# Changes to an antibody Fv modelled against a TusA family sulfurtransferase

The target is a sulfurtransferase TusA family protein from Alphaproteobacteria.

Target sequence: MIENSDQQRALLAHQTLDISHESCPMTFVRTRLALDRLPIGQVLLVLLQGAEPIANVPRASASLGHEIVEMALGSDGITRLWIRKSAPR

Starting Fv, numbered sequentially along each chain: VH: QVQLQQPGAELVKPGTSMKLSCKASGYTETHYSIHWVKQRPGQGLEWIGMIFPIVGIPKYNENFKSKATLTVDKSSSTAYMQFSSLTSEDSAVYYCVRTNQPKYPYYRYFDYWGQGTTLTVSS VL: DIVLTQSPASLAVSLGQRATISCRASESVEELIAETFHWYQQKPGQPPKLLIFRASKLQSGIPVRFSGSGSRTDFTLTINPVEADDVATYYCHQLLFGTSTFGSGTKLEIK

The predicted pose of the binder on its target:
């Protein structure tokens, strides 16, 4: 059966976390909690806004050993960050 | 206009280290990923790795992890690839490449290519 | 993991005829998505140029005689009719989650 593009987009993130209205350190606290609960190999989509969370959340997630899969700035001004859960270092 | 400027050619001796540059212009580069691609003479394209310029976090093809180090200098909008120790197998054309920036990044493709740097490692 | 196998490795086609180039993906941890497959043209001494993105969408400025199709693991680039300017090497490409894989390439010549 041929899958459509909307179904394909739904398969690219297993959970979504919207922290676009929050500031550090709560942005990373919530991201870490979401990653801690995510099964290894699954992808978390994080919605970010503001220079500080955009710089800090990916870096802190990577230093915990998770993979930064993708980042994109949308036309809506929201930065989208895909993080794959990895085994603890 | 979007441009990825690379030096045309570099000639180096085996065993040395070398840093290739890729200067981005004509766009806001902070959220576009930069990829590096190798092509030996008469051969196909090999993906080396990529870097997210806004955070400086690289990702590598496992085959190139010990050979190449990817970095960015945000103040000059320049991405770099540094070789650890050059051999004749490193003689190739090296492209830097940008992806598009769609709303959903799973629709990514390489939309702009640098002209490539021809690296010759002469013994 | 994923290997993209192109066939044929080289192809000689008369002017005005149809050329067909195939790309097959070996396997994936996740189901392959057609939207992650692309086609590039490379002429000697030049960087590759995007022809087709997301399996079937024609890039701006590319002639309509180029088309792409396919799903899952099997993708096809069609050039119809072939013109002299089409002498080049053609690569299929997958880009998914920041990881890139190229096909082995197909060299098109005019016979």
């Amino acid at each position: 059966m041929i899958e459509n593009s909307d179904q394909q987009r739904a398969l690219l993130a297993h959970q979504t976390l919207d922290i676009s209205h929050e500031s550090c350190p709560m942005t990373f606290v919530r991201t870490r909690l979401a990653l801690d609960r995510l099964p290894i190999g699954q992808v978390l989509l994080v919605l970010l806004q503001g220079a500080e969370p955009i710089a800090n959340v990916p870096r802190a997630s990577a230093s915990l050993g998770h993979e930064i899969v993708e980042m994109a700035l949308g036309s809506d001004g929201i930065t989208r960050l895909w993080i794959r859960k990895s085994a603890p270092r | 206009q979007v441009q990825l400027q690379q030096p045309g050619a570099e000639l180096v001796k085996p065993g040395t280290s070398m840093k290739l540059s890729c200067k981005a212009s004509g766009y806001t580069e902070t959220h576009y990923s930069i990829h590096w691609v190798k092509q030996r003479p008469g051969q196909g394209l090999e993906w080396i790795g990529m870097i997210f310029p806004i955070v400086g976090i690289p990702k590598y093809n496992e085959n190139f992890k010990s050979k190449a180090t990817l970095t960015v200098d945000k103040s000059s909008s320049t991405a770099y690839m540094q070789f650890s120790s050059l051999t004749s197998e490193d003689s190739a054309v090296y492209y830097c490449v940008r992806t598009n920036q769609p709303k959903y990044p799973y629709y990514r493709y390489f939309d702009y290519w640098g002209q490539g740097t021809t690296l010759t490692v002469s013994s | 993991d994923i290997v993209l196998t192109q066939s044929p490795a080289s192809l000689a086609v008369s002017l005005g005829q149809r050329a067909t180039i195939s790309c097959r993906a070996s396997e994936s941890v996740e189901e392959l998505i057609a939207e992650t497959f692309h086609w590039y043209q490379q002429k000697p001494g030049q960087p590759p140029k995007l022809l087709i993105f997301r399996a079937s969408k024609l890039q701006s400025g590319i002639p309509v005689r180029f088309s792409g199709s396919g799903s899952r693991t099997d993708f096809t680039l069609t050039i119809n009719p072939v013109e002299a300017d089409d002498v080049a090497t053609y690569y299929c490409h997958q880009l998914l989650f920041g990881t890139s894989t190229f096909g082995s390439g197909t060299k098109l010549e005019i016979k």

All structures and effects described here come from computation, and none was measured in an experiment.

## VH Tyr107Leu + VL Glu31Tyr

This mutant is predicted to be deleterious, so the starting Fv remains the template. VH Tyr107 lies against target Arg9, whereas leucine finds no lasting partner. VL Tyr31 reaches target Leu12, but the pose shifts and VH Gln101 loses its hydrogen bond to the target Leu73 backbone.

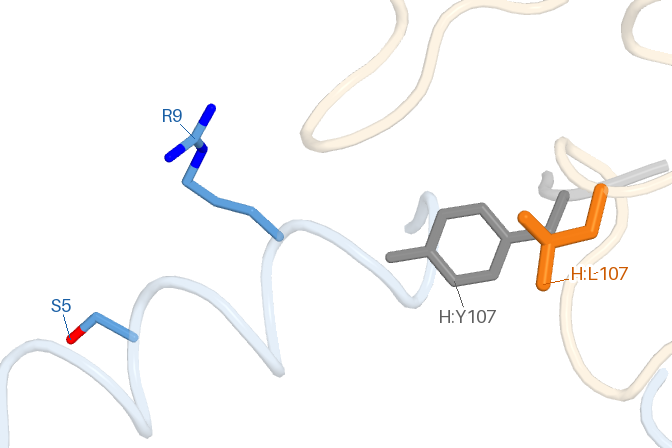
VH Tyr107Leu is shown with the old side chain gray, the new one orange and target Ser5 and Arg9 blue. In every panel, a dashed line is a polar contact in that particular model; some don't hold up in repeat predictions, and the text doesn't count them.

## VL Phe97Leu

The change is predicted to be neutral and is not kept. Leucine preserves this CDR-L3 position's contacts with target Leu12 and Val69 and adds Trp82. As the Fv moves, VH Arg108 loses its hydrogen bond to the target Met71 backbone, so gains and losses may cancel.

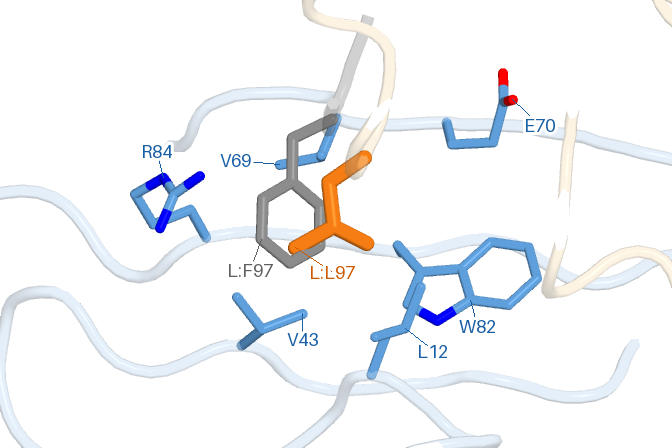
VL Phe97Leu is shown with target Leu12, Val69, Glu70 and Trp82.

## VL Leu95Arg

By the score, this mutant is inferior to the template. VL Leu95 has no stable target contact, while arginine forms a salt bridge with target Glu70. The pose shifts, however, and VH Tyr106 leaves target Arg9. Since VH Arg108 already pairs with that glutamate, a second positive charge may add little.

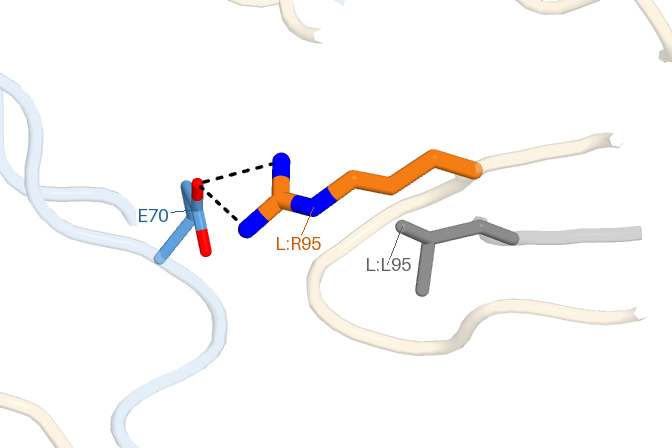
VL Leu95Arg is shown with target Glu70.

## VH Ile54Gly + VH Ile57Arg

The pair is predicted to be strongly deleterious. In the template's CDR-H2, VH Ile54 rests on target Ile54 and Met71, and VH Ile57 grazes target Pro58, Arg59, Ala62 and Ile68. The mutant cannot be placed reliably, so its contacts are unknown. Lost hydrophobic packing and a positive charge near target Arg59 are both plausible causes.

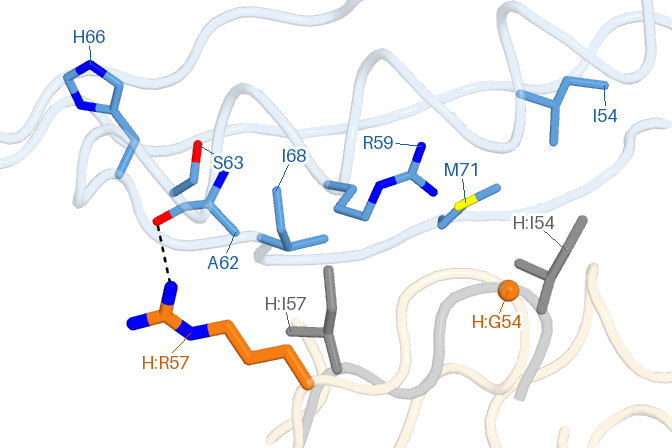
VH Ile54Gly + VH Ile57Arg are shown with target Ile54, Arg59, Ala62, Ile68 and Met71.

## VH Tyr106His

The predicted effect is neutral, and the template keeps tyrosine. Histidine in this CDR-H3 position holds on to target Arg9 but gives up Leu12, while VH Val55 gains target Met71. The lost contact appears minor or easily offset.

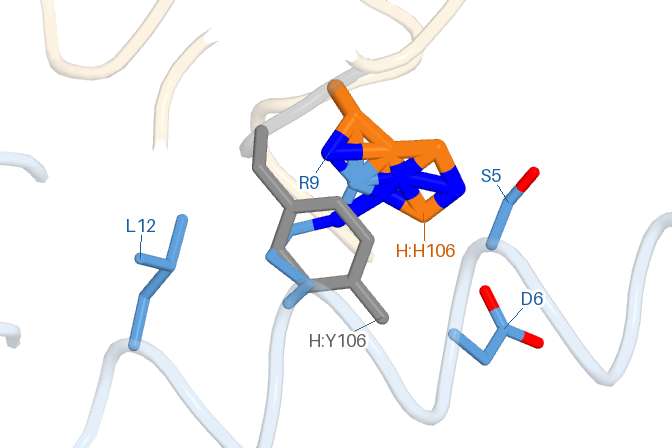
VH Tyr106His is shown with target Arg9 and Leu12.

## VH Ile57Val + VH Pro102Arg

This combination is inferior by the score. The shorter VH Val57 brushes only target Ala62, and VH Arg102, like the proline before it, makes only glancing contact around target Ala72. The shifted pose brings VH Lys59 near target Arg84 and VH Lys103 against target Arg80, suggesting a cost from charge repulsion.

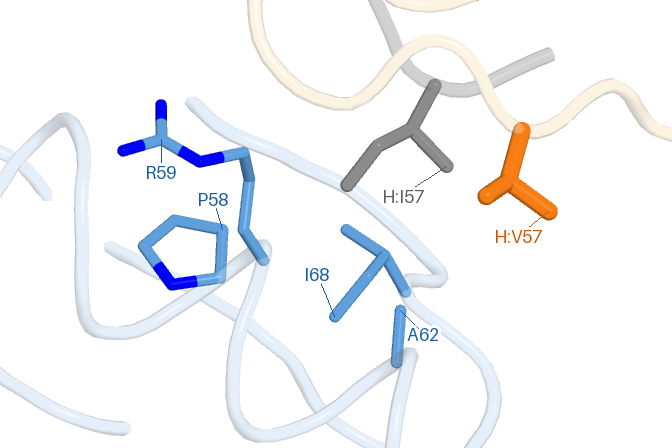
VH Ile57Val is shown with target Pro58, Arg59, Ala62 and Ile68.

## VL Glu31Tyr

On its own, this change is predicted to be deleterious. Neither side chain at this CDR-L1 position holds a target contact, so direct interactions do not explain the result. The effect may come through the altered pose, which parts VH Phe52 from target Met71 and VH Tyr106 from target Arg9.

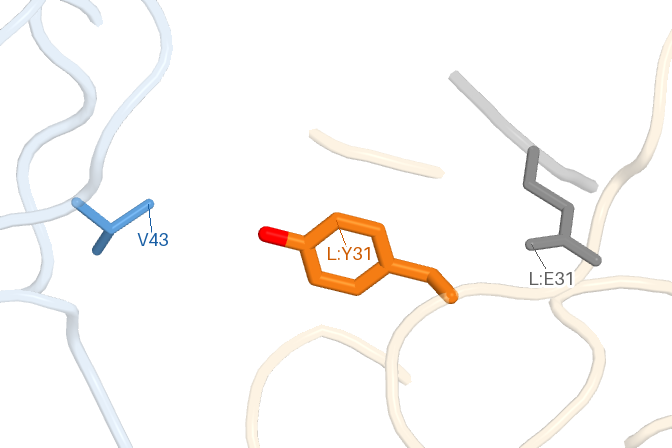
VL Glu31Tyr is shown with target Val43, with the old binder laid onto the new pose.

## VH Lys103Asp

This charge reversal is predicted to be beneficial, and the mutant becomes the template. The CDR-H3 lysine has no persistent partner, whereas aspartate hydrogen-bonds to the backbone of Ser75 in a target loop. A negative charge may also suit nearby target Arg80. In the new pose VH His31, Pro102 and Tyr106 settle on target Ala72, although VH Gln101 loses its bond to the target Leu73 backbone.

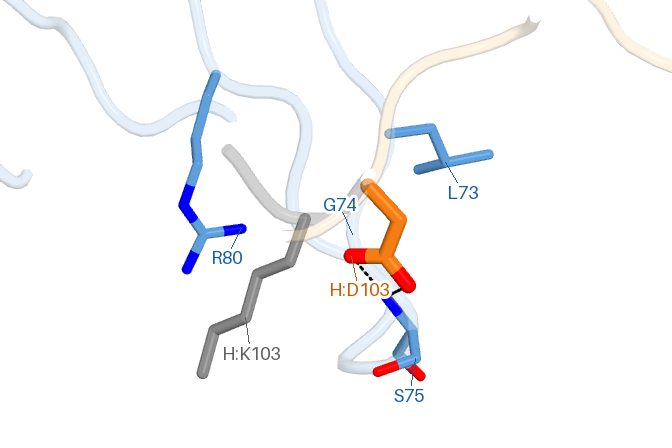
VH Lys103Asp is shown with target Leu73, Gly74, Ser75 and Arg80.

## VH Pro105Arg + VL Phe97Val

Against the new template, this mutant is far inferior by the score. VH Pro105 sits on target Ala10 and shares a backbone hydrogen bond with target Leu11, while arginine only skims target Glu3. VL Val97 keeps target Val69 but trades Leu11 for Glu70. Both changes thus remove contact with target Leu11, and either could drive the decline.

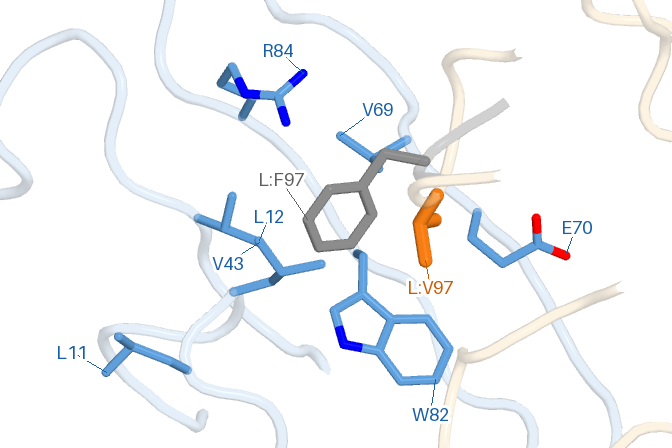
VL Phe97Val is shown with target Leu11, Val69, Glu70 and Trp82.

## VL Glu31Phe

The change is predicted to be deleterious. Unlike the glutamate, phenylalanine packs against target Leu12, and VL Leu32 joins it. Meanwhile VH Tyr107 loses its packing on target Arg9 and its hydrogen bond to that residue's backbone, which may outweigh the new hydrophobic contact.

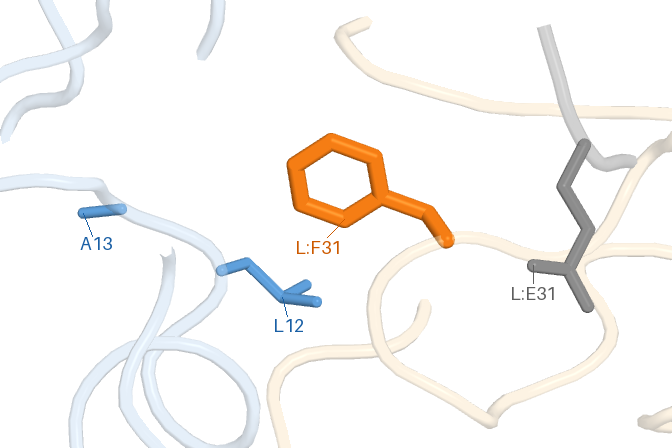
VL Glu31Phe is shown with target Leu12 and Ala13, with the old binder laid onto the new pose.

## VH Phe52Val + VH Ile54Leu

A strongly deleterious effect is predicted for this pair. VH Phe52 covers Ile68 and Glu70 on the target strand, whereas valine just reaches target Met71. VH Leu54 retains target Ile54 but loses Met71, and the pose shifts. CDR-H2 seems to need the appropriate size and shape as well as hydrophobicity.

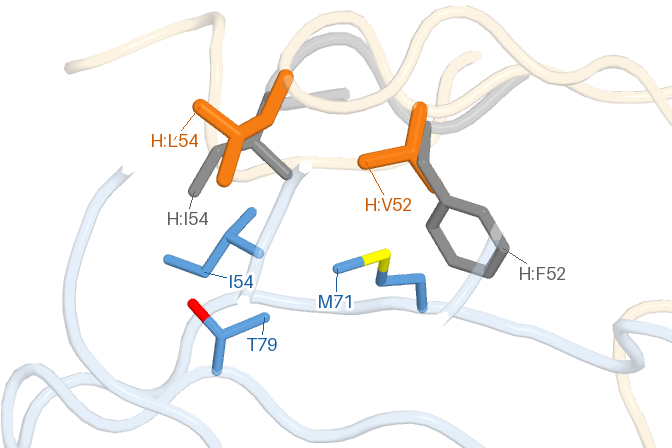
VH Phe52Val + VH Ile54Leu are shown with target Ile54, Met71 and Thr79, with the old binder laid onto the new pose.

## VH His31Asp + VL Gly98Ser

This mutant is superior by the score and becomes the template. VL Gly98 only grazes the target strand, while serine hydrogen-bonds to target Glu70 through both backbone and side chain. In CDR-H1, VH Asp31 surrenders histidine's broad packing and its hydrogen bond to target Thr79, keeping a light touch on target Leu73.

In the shifted pose, VH Asp103 adds a bond to target Ser75, and VH Pro105 meets target Glu70 and Trp82. The serine's bonds offer a likely explanation, but neither change is tested alone.

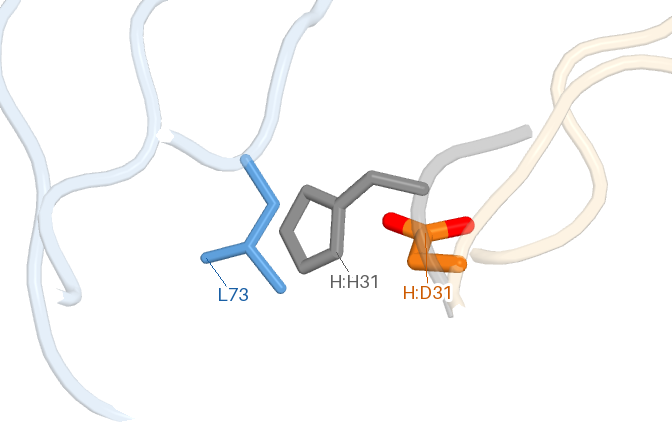
VH His31Asp is shown with target Leu73, with the old binder laid onto the new pose.

## VH Phe52Trp + VL Phe97Trp

Together these changes are predicted to be beneficial, and both enter the template. VH Trp52 keeps target Ile68, Glu70 and Met71, adds Val69, and hydrogen-bonds to the Met71 backbone, which a phenyl ring cannot do. VL Trp97 keeps target Val69, Glu70 and Trp82 and exchanges Leu12 for Leu11. The larger rings probably cover the strand more fully, though their separate contributions are unknown.

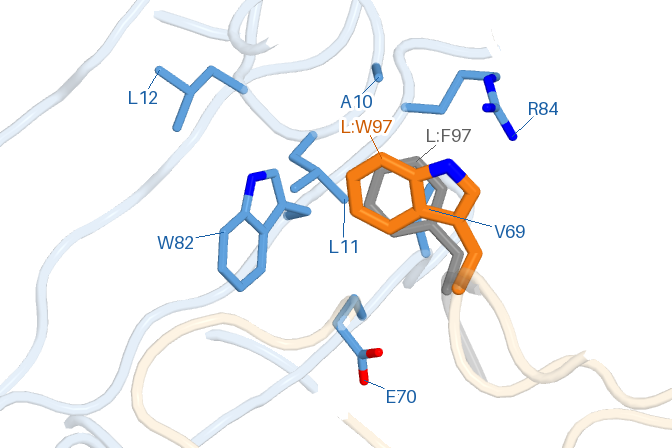
VL Phe97Trp is shown with target Leu11, Leu12, Val69, Glu70 and Trp82.

## VH Trp52Arg + VH Arg108Tyr

By the score, this mutant is far inferior. VH Arg108 forms a salt bridge with target Glu70 and a hydrogen bond to the target Met71 backbone, while tyrosine merely leans on the glutamate. VH Arg52 takes over the salt bridge but loses tryptophan's contacts with target Ile68 and Val69 and its backbone bond. Relocating the charge apparently cannot make up for these losses.

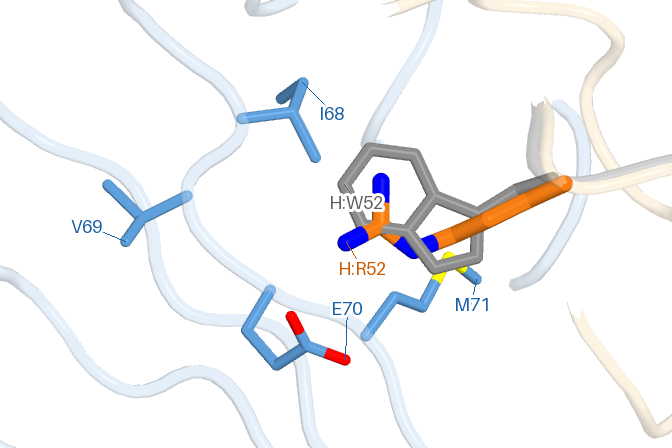
VH Trp52Arg is shown with target Ile68, Val69, Glu70 and Met71.

## VH Gln101Ile + VH Asp103Ser

These CDR-H3 changes are predicted to be deleterious. VH Ile101 has less contact with target Leu73 than glutamine does, and VH Ser103 keeps none of aspartate's hydrogen bonds to target Ser75. This fits the earlier benefit of aspartate, although the isoleucine may share the blame.

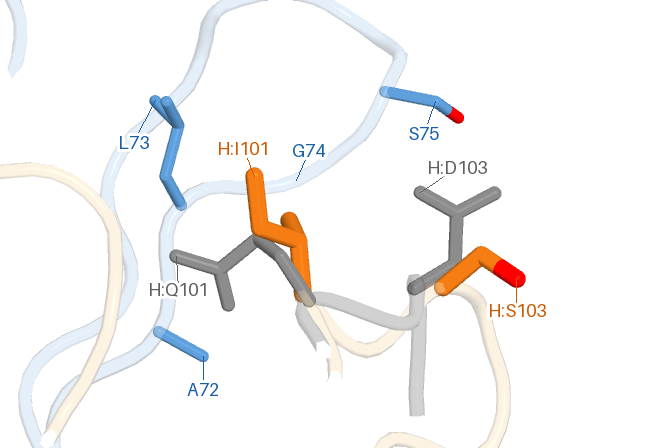
VH Gln101Ile + VH Asp103Ser are shown with target Ala72, Leu73, Gly74 and Ser75.

## VL Glu31Phe on the current template

Here the change is predicted to be neutral and is not adopted. Glutamate still lacks a partner, and phenylalanine now lies on target Gln7 with no contacts lost elsewhere. That may be why it is tolerated better than on the earlier template.

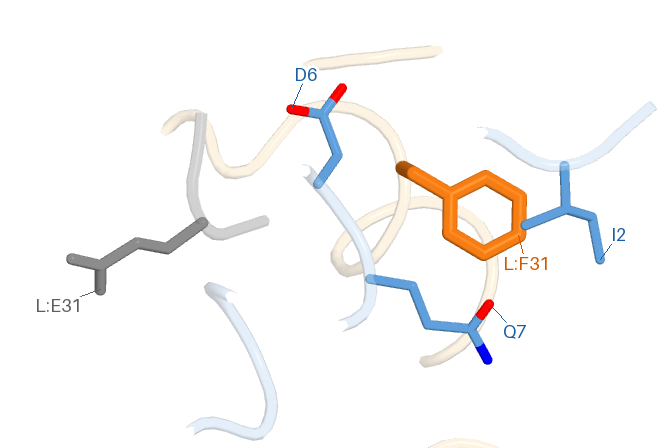
VL Glu31Phe is shown with target Ile2, Asp6 and Gln7, with the old binder laid onto the new pose.

## VH Val55Glu

This single change is predicted to be strongly deleterious. Valine fits against Ala55 and Pro58 of a target helix and Met71 of the strand, and glutamate keeps only the latter two. VH Trp52 also loses its hydrogen bond to target Met71, and VH Ile54 its packing there. A carboxylate is probably costly to bury in this nonpolar patch.

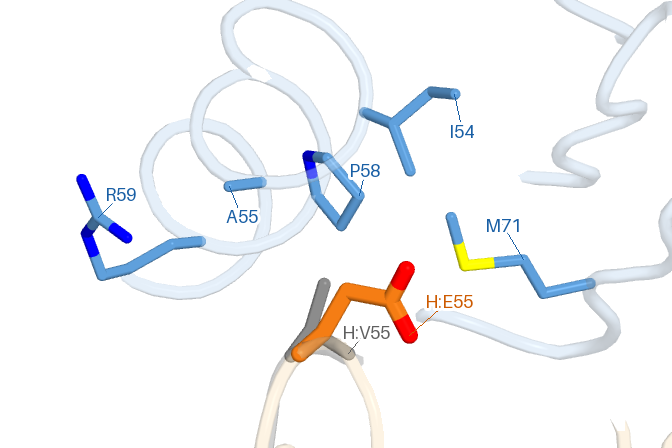
VH Val55Glu is shown with target Ala55, Pro58 and Met71.

## The final design

The best design carries VH His31Asp + VH Phe52Trp + VH Lys103Asp + VL Phe97Trp + VL Gly98Ser. It is far superior to the starting Fv by the score, and its interface is modelled with confidence.

Final sequence: VH: QVQLQQPGAELVKPGTSMKLSCKASGYTETDYSIHWVKQRPGQGLEWIGMIWPIVGIPKYNENFKSKATLTVDKSSSTAYMQFSSLTSEDSAVYYCVRTNQPDYPYYRYFDYWGQGTTLTVSS VL: DIVLTQSPASLAVSLGQRATISCRASESVEELIAETFHWYQQKPGQPPKLLIFRASKLQSGIPVRFSGSGSRTDFTLTINPVEADDVATYYCHQLLWSTSTFGSGTKLEIK

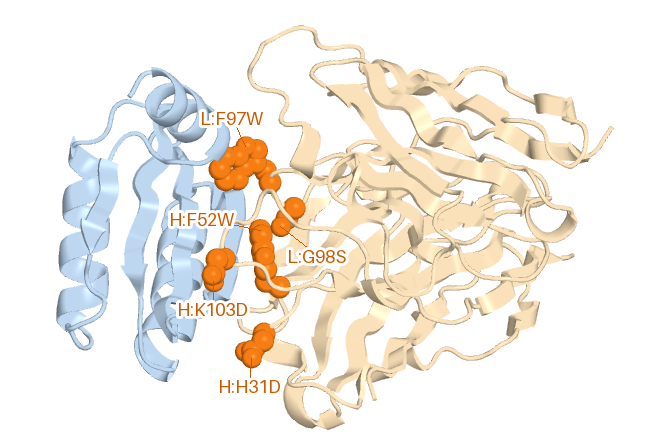
The final complex is shown with the target pale blue, the binder pale orange and the side chains that differ from the start as orange spheres.

## What this target wants from a binder

The predictions favor a binder that covers the target strand from Ile68 to Leu73 with both packing and hydrogen bonds. Large aromatics suit VH 52 and VL 97, with paired tryptophans faring best. Target Glu70 is met by arginine at VH 108 and serine at VL 98. Aspartate at VH 103, the only gain traced to a single change, engages the target's Ser75 loop.

They also favor branched hydrophobic residues at VH 54, 55 and 57, where the target helix meets the strand, and keeping proline at VH 105 against target Trp82. They disfavor a charged glutamate at VH 55 and, in combined changes, shrinking the CDR-H2 side chains or replacing VH Arg108. Extra contacts alone are not enough, since arginine at VL 95 and aromatics at VL 31 bring no predicted benefit.